Mutations in a nanobody designed against arsenate reductase

The target is arsenate reductase, or possibly one domain of it: MDDAEAWVPDACTLPTADRPFRVAEFDDLLAGAVRHRPEHTRLVLELEPRPEVAARAADLAVRETGCCSFFTFELTATGGALSLAISVPRSRAEVLDALATR

The starting nanobody, numbered sequentially along its chain, is: QVQLQESGGGLVQPGGSLTLSCAASGYTSSYNVMGWFRQAPGKENEGVAAINSSGSSATYADSVKGRFTISRDNAKDTVYLRMNSLKPEDTAIYYCASTDWRALGGGPVEYWGQGTQVTVSS

Predicted structure:
Amino acid sequence: MDDAEAWVPDACTLPTADRPFRVAEFDDLLAGAVRHRPEHTRLVLELEPRPEVAARAADLAVRETGCCSFFTFELTATGGALSLAISVPRSRAEVLDALATR
Amino acid sequence: QVQLQESGGGLVQPGGSLTLSCAASGYTSSYNVMGWFRQAPGKENEGVAAINSSGSSATYADSVKGRFTISRDNAKDTVYLRMNSLKPEDTAIYYCASTDWRALGGGPVEYWGQGTQVTVSS
């Protein structure tokens, strides 16, 4: 059966009580993005290039890396485009699989 | 400032149903996650369910999956928690919670309602 929170693994320090809200915040970001998976360890979200989208992406990235230290986030604004690249170590690729399929 | 007002709590028998409502006001953006936490006596606070800003995606705690449904009506800024097949273990104070994200950075502002008691007892 599908586990809607599978991308938040036990190795993260995010309290279980906060998981539904954190997942919902990422779902807002994902819903507005075109998704690309250039590598099994890298997911790229092409975001609407608006300041409030960039602010939300940066905030979520910083909070998530604070509790799930295996994520690397790269927010790029160039040529009028905005993207968020999410990378994980090879040993964590399943986390990224779960995130990408939401 | 965001204000949250819960309603719909009460006493219900095991197997029964209740629907909680939470009316919100004062949002400054359309990017607000809404959801429910609960706290039973002697237990830690538990995130029960959350729904994204558009209402397109909902997430549930394992303990309530298949029994509870969260939904929202953005025209009324109201979130609902329909609770079916209630068990004594669901007895708790249920708190509505929400974010109201601003473009200034620094993370979402968390807002909480006053809580509404749900008691499941024969």

All structures and binding outcomes described here are computed predictions rather than measurements.

With V33A+P108A, the binder likely ranks below the starting design. Binder V33, in CDR1, rests against target F21, A24 and E25, while P108 in CDR3 lies against target R63. The variant has no reliable placement, so its contacts are unknown, but alanine offers less nonpolar surface at both sites.

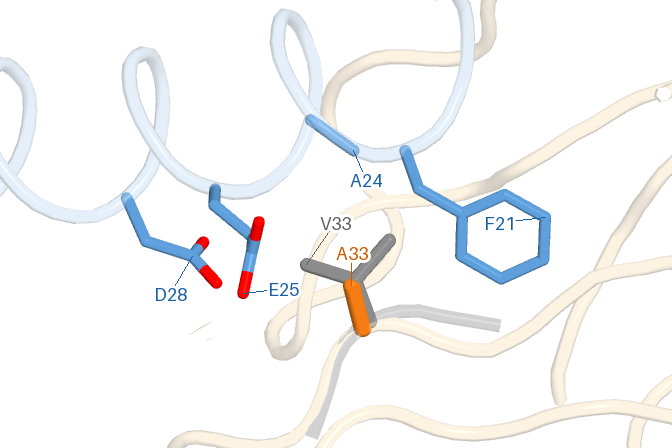
V33A is shown with target F21, A24, E25 and D28; close-ups have the old side chain in gray, the new in orange and target residues in blue. Throughout, dashed lines are the polar contacts of just the one model drawn; some don't hold up in repeat predictions, and the text doesn't count them.

The N52H+G107N mutations are predicted to compromise affinity. Binder N52 in CDR2 touches target A24 and hydrogen-bonds to D28, and G107 in CDR3 grazes target D59. The variant's position is uncertain. A histidine ring may not reproduce the amide's bond, and asparagine may restrict the loop.

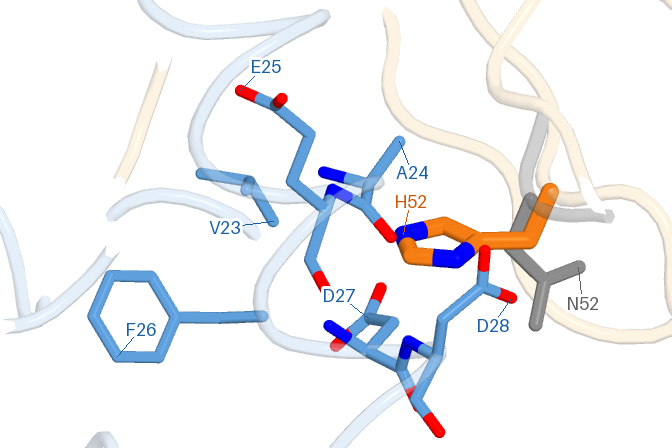
N52H, overlaid on the earlier design's pose, is shown near target A24, D27 and D28.

For V33A+S57Y, the computed verdict is detrimental, and no dependable complex emerges. Besides trimming the valine, this candidate replaces a CDR2 serine that hydrogen-bonds to target D27. Tyrosine keeps a hydroxyl but holds it much farther from the backbone, perhaps beyond that partner.

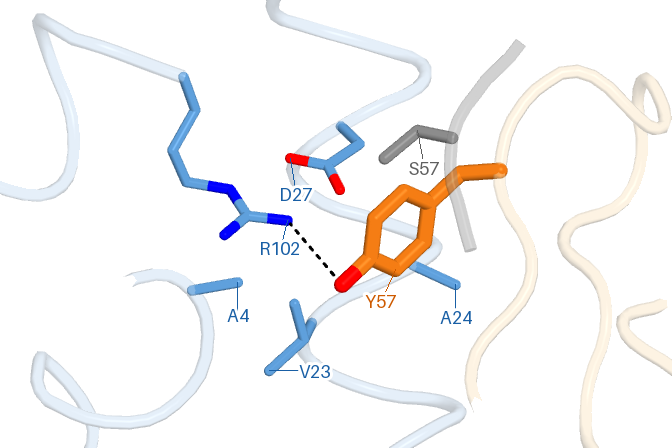
S57Y is shown near target V23, A24 and D27.

The Y31E+A103G change seems to help predicted binding and is carried forward. Binder Y31 in CDR1 lies against target R56, whereas E31 has no lasting contact, and CDR3 position 103 has none before or after. Binder F37 also loses target A17, and W101 loses target A55. These losses do not explain the gain.

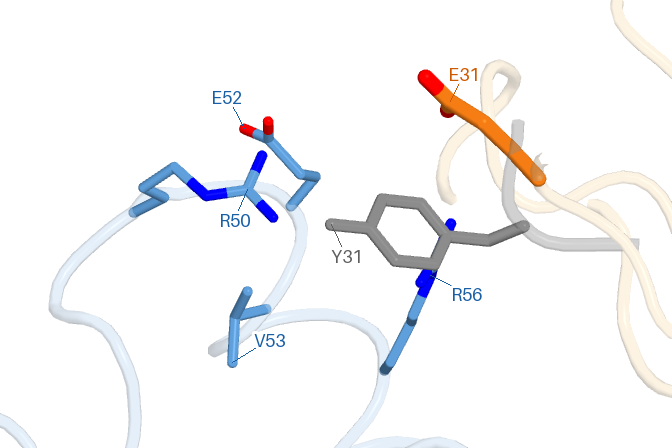
Y31E is shown near target R50, E52, V53 and R56.

Given L104N+P108A, binding is expected to improve, and this becomes the best design so far. In CDR3, L104 only brushes target A55, and N104 has no steady partner. A108 touches target E25, D59 and R63 lightly, where proline sat against R63. The backbone of binder G107 gains a hydrogen bond to target D59, while binder S57 keeps its bond to target D27 with less close contact. Removing proline may let the loop settle differently, though neither mutation is tested alone.

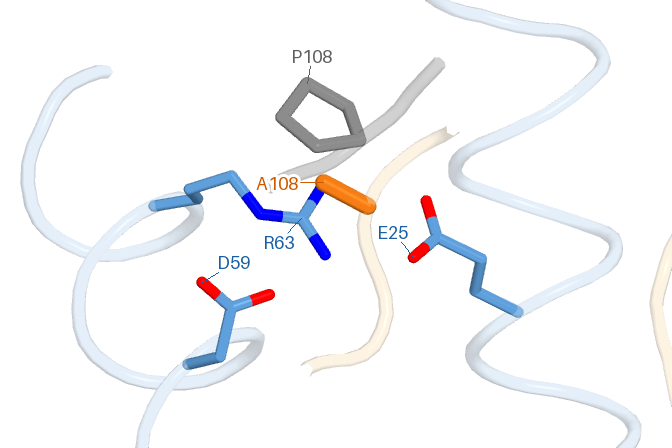
P108A is shown with target E25, D59 and R63.

With V33A+G105L, the binder likely ranks far below the best design so far. A33 only skims target F21, A24 and D28. L105 in CDR3 presses against target A55 and D59, where glycine hardly reached A55 and R56. Binder N52 and T99 gain contact with target A24 and E25 respectively, but W101 loses target V53 and the G107 bond disappears. The added contacts apparently cannot offset a thinner center and a disturbed loop.

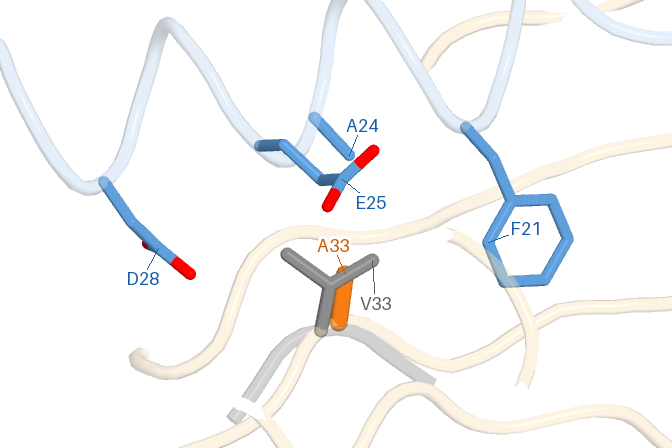
V33A is shown with target F21, A24, E25 and D28.

The G35S+S57R mutations are predicted to compromise affinity severely, leaving no credible placement. Binder G35 in CDR1 just reaches target F21, so a side chain there may crowd the ring. Arginine at 57 could in principle pair with target D27, but may be too long for the serine's site.

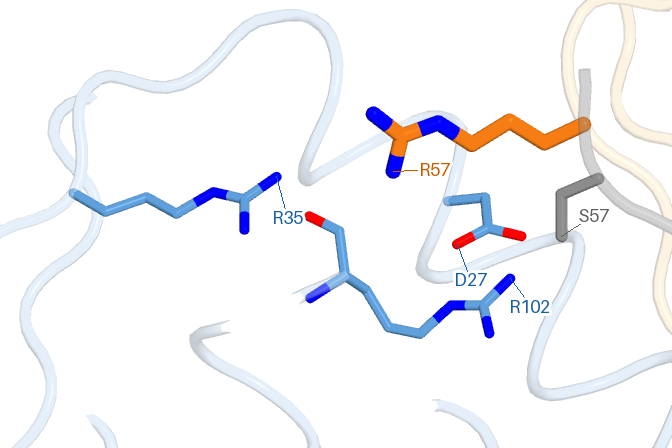
S57R is shown with target D27, R35 and R102.

For N32R+G105M, the computed verdict is strongly detrimental. Binder N32 in CDR1 grazes target D28, and G105 grazes target A55 and R56. Both become long, flexible residues that may be hard to accommodate, but with the complex unresolved the cause stays open.

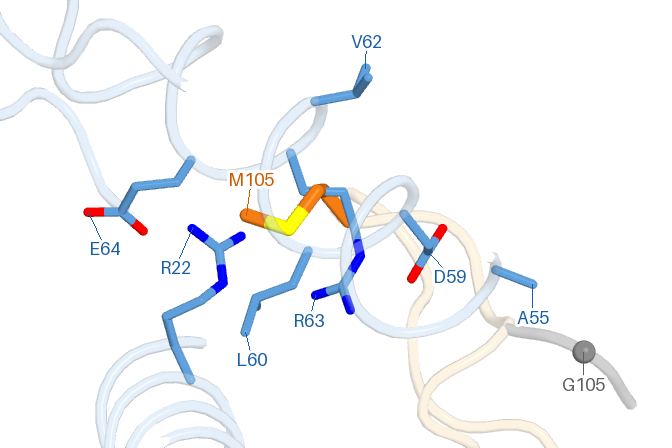
G105M, overlaid on the earlier design's pose, is shown near target A55, D59 and R63.

The I51L+G107N change seems to hurt predicted binding. CDR2 position 51 touches target A24 lightly with either side chain. N107, however, only brushes target E25 and D59 and lacks the glycine's backbone bond to D59. Glycine may permit a turn that asparagine disfavors, which would also fit the earlier G107N result.

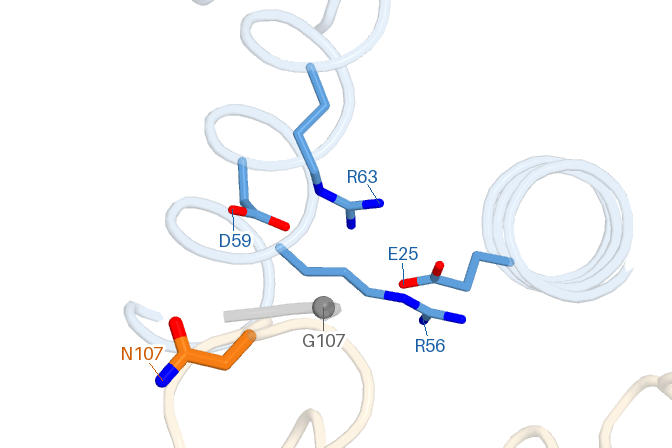
G107N is shown with target E25, R56, D59 and R63.

Given G35T+T59V+G105N, binding is expected to be greatly diminished, and the binder's position is undetermined. Binder T59 in CDR2 contacts target A4, E5, P20 and V23, and valine keeps its shape without the hydroxyl. The other mutations add side chains beside target F21 and A55, so the loss cannot be assigned to valine.

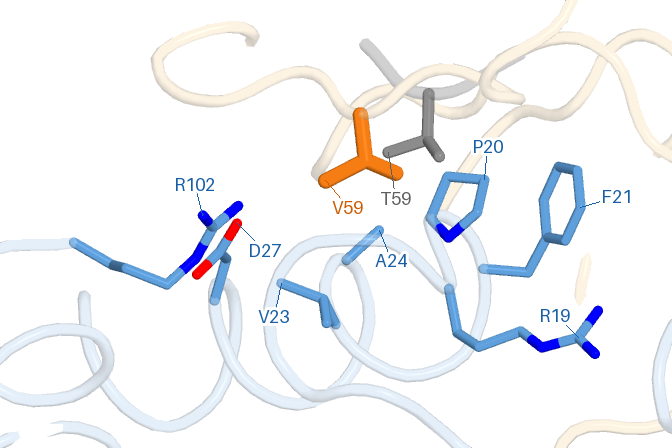
T59V is shown near target P20, V23 and A24.

With E31Y+V33A, the binder likely ranks far below the best design so far and has no trustworthy pose. Binder E31, which now grazes target D28, reverts to tyrosine, and the valine against target F21, A24 and E25 shrinks again. Every V33A candidate fares worse, which implicates the valine's bulk, although another mutation always accompanies it.

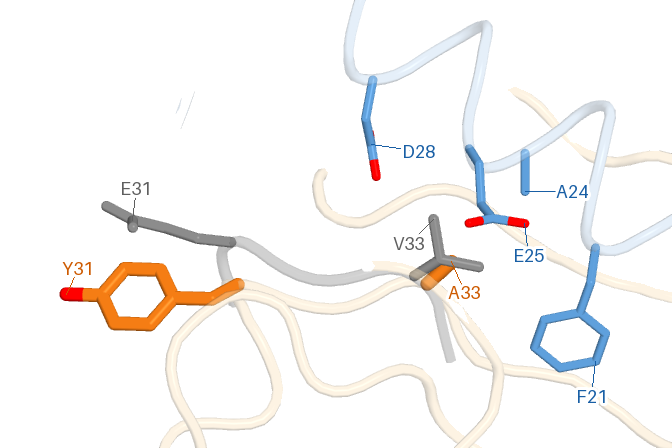
V33A and E31Y are shown with target F21, A24, E25 and D28.

The A50R+S57T mutations are predicted to compromise affinity heavily, with no clear binding position. Binder A50 in CDR2 fits against target P20 and F21, a nonpolar spot that probably cannot house a long, charged arginine. Threonine retains a hydroxyl for target D27, though its methyl may alter the approach.

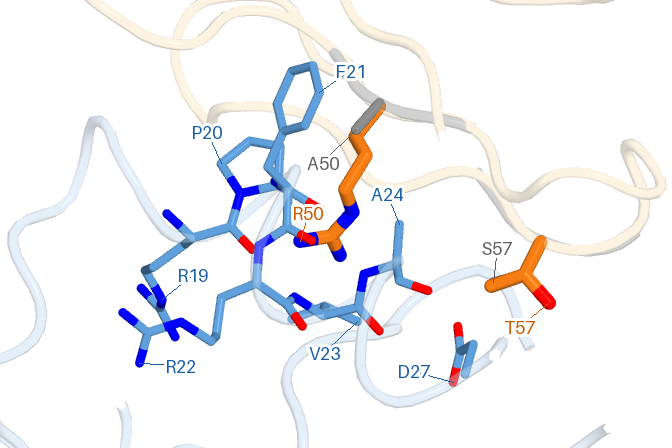
A50R and S57T, overlaid on the earlier design's pose, are shown near target P20, F21 and D27.

For S53P+T59S, the computed verdict is strongly detrimental, and the complex is poorly defined. Binder S53 in CDR2 hydrogen-bonds to target D28 through both backbone and side chain. Proline has neither a backbone NH nor a hydroxyl to offer, and serine at 59 drops a methyl near target P20 and V23.

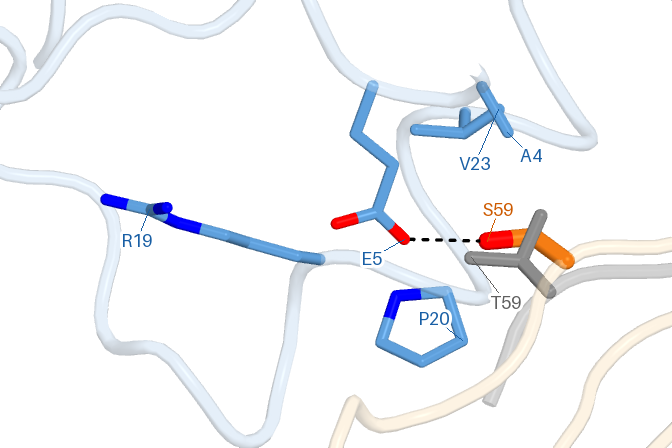
T59S is shown with target A4, E5, P20 and V23.

The G105P+G106S change seems to do essentially nothing to predicted binding and is not retained. P105 lies against target A55, which glycine only grazed, and S106 keeps a light touch on target D59 but not A55. Binder S57 gains contact with target D27, and T99 with target F21. Position 105 can therefore do without glycine, at least in this pairing.

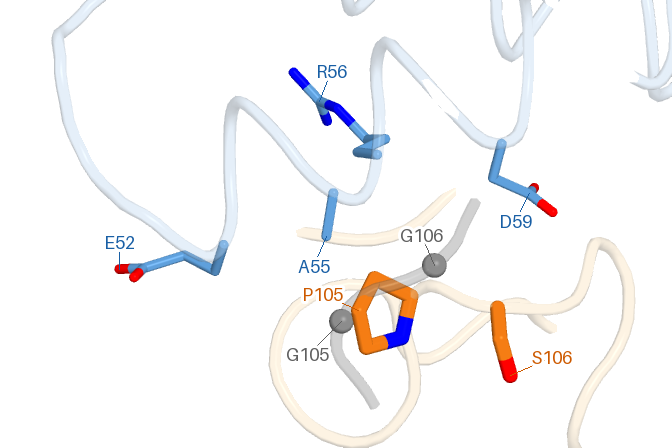
G105P and G106S are shown with target E52, A55, R56 and D59.

Given M34Y+G35I+W101K, binding is expected to be much diminished, and no reliable pose remains. Binder M34 and G35, both at the edge of target F21, become bulkier. W101 in CDR3 covers target E52, V53 and R56, and lysine cannot supply the same broad, flat surface. Crowding, lost coverage or both may be responsible.

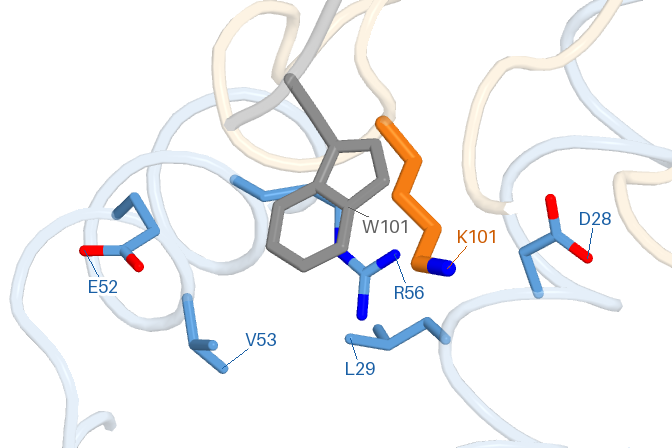
W101K, overlaid on the earlier design's pose, is shown near target E52, V53 and R56.

With S53V+S57N+R102Y, the binder likely ranks far below the best design so far and cannot be placed with confidence. Valine removes the hydroxyl that bonds to target D28, and asparagine changes the reach toward target D27. Binder R102 in CDR3 forms a salt bridge with target E52 while lying near the like-charged target R50. Tyrosine would relieve that repulsion but forfeit the bridge.

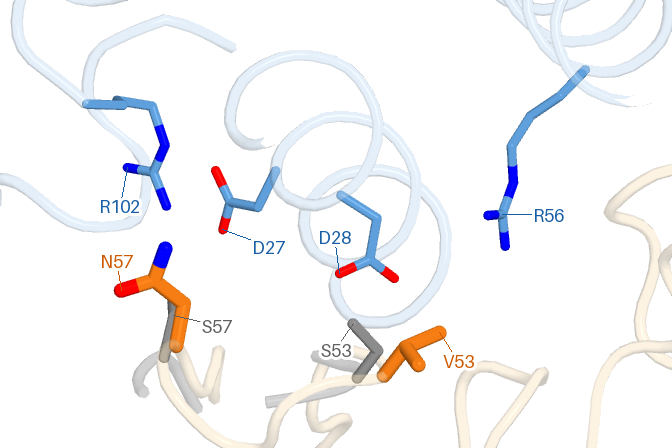
S57N and S53V are shown near target D27 and D28.

The T59I+G103A+E110K mutations are predicted to boost affinity and are carried forward. Binder I59 gives up threonine's contacts with target A4 and E5, keeps P20 and V23, and adds A24, a nonpolar patch that plausibly suits isoleucine. Binder S57 gains contact with target D27, and T99 with target F21. The restored A103 and the new K110 in CDR3, like their predecessors, have no steady partner, although lysine may complement the acidic target at a distance. No mutation can be credited alone.

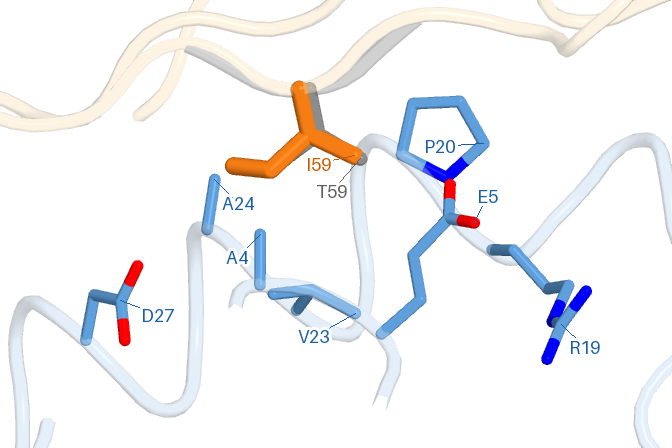
T59I is shown with target A4, E5, P20, V23 and A24.

For A50W+S98M, the computed verdict is strongly detrimental, with no convincing complex. Binder S98 in CDR3 only brushes target F21, while A50 sits directly against target P20 and F21. Tryptophan is largely nonpolar yet fares poorly, as arginine did, suggesting that space at 50 is limited, though methionine may contribute.

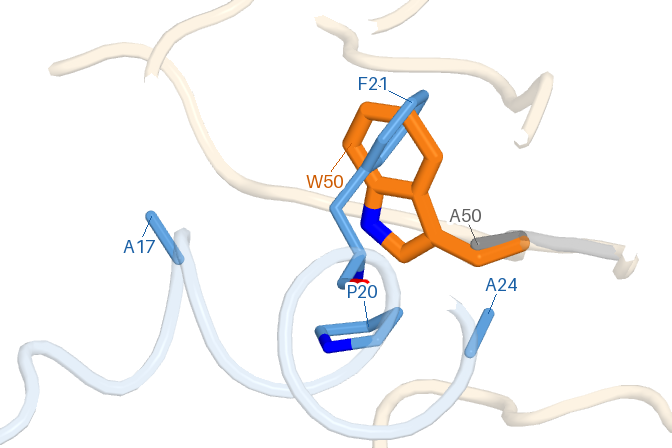
A50W, overlaid on the earlier design's pose, is shown with target A17, P20, F21 and A24.

The best design overall carries Y31E+T59I+L104N+P108A+E110K. It is predicted to bind far better than the start, with moderate confidence in its interface, and its sequence is: QVQLQESGGGLVQPGGSLTLSCAASGYTSSENVMGWFRQAPGKENEGVAAINSSGSSAIYADSVKGRFTISRDNAKDTVYLRMNSLKPEDTAIYYCASTDWRANGGGAVKYWGQGTQVTVSS

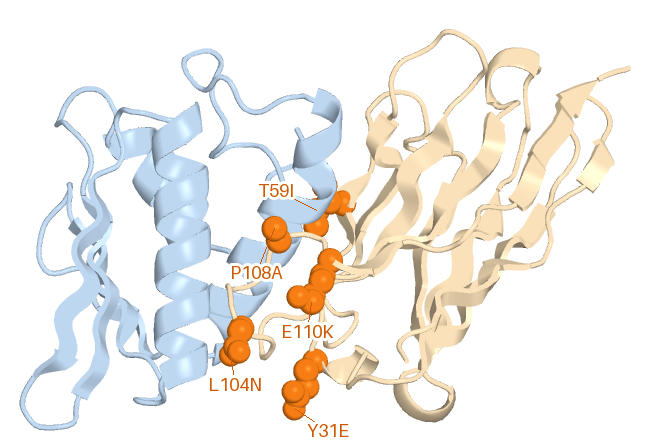
The final complex has the target in pale blue, the binder in pale orange and side chains that differ from the start as orange spheres.

The predictions favor a close, largely nonpolar fit over the target helix bearing P20, F21, V23 and A24. Binder V33, F37, A50, A97, T99 and V109 surround target F21, with I59 alongside on P20, V23 and A24. They favor valine's bulk at binder position 33 and very small residues at 35 and 50. Target D27 and D28 are best met by short hydrogen-bond donors, supplied by binder N52, S53 and S57.

On the second helix, the predictions favor the aromatic binder W101 over target E52, V53 and R56, the positive binder R102 beside target E52, and G107 with its backbone bonded to target D59, followed by A108 against target R63. They disfavor crowding target F21, shrinking binder V33, replacing the CDR2 donors and placing leucine, methionine or asparagine at binder position 105. Because every candidate combines mutations, these preferences remain inferences.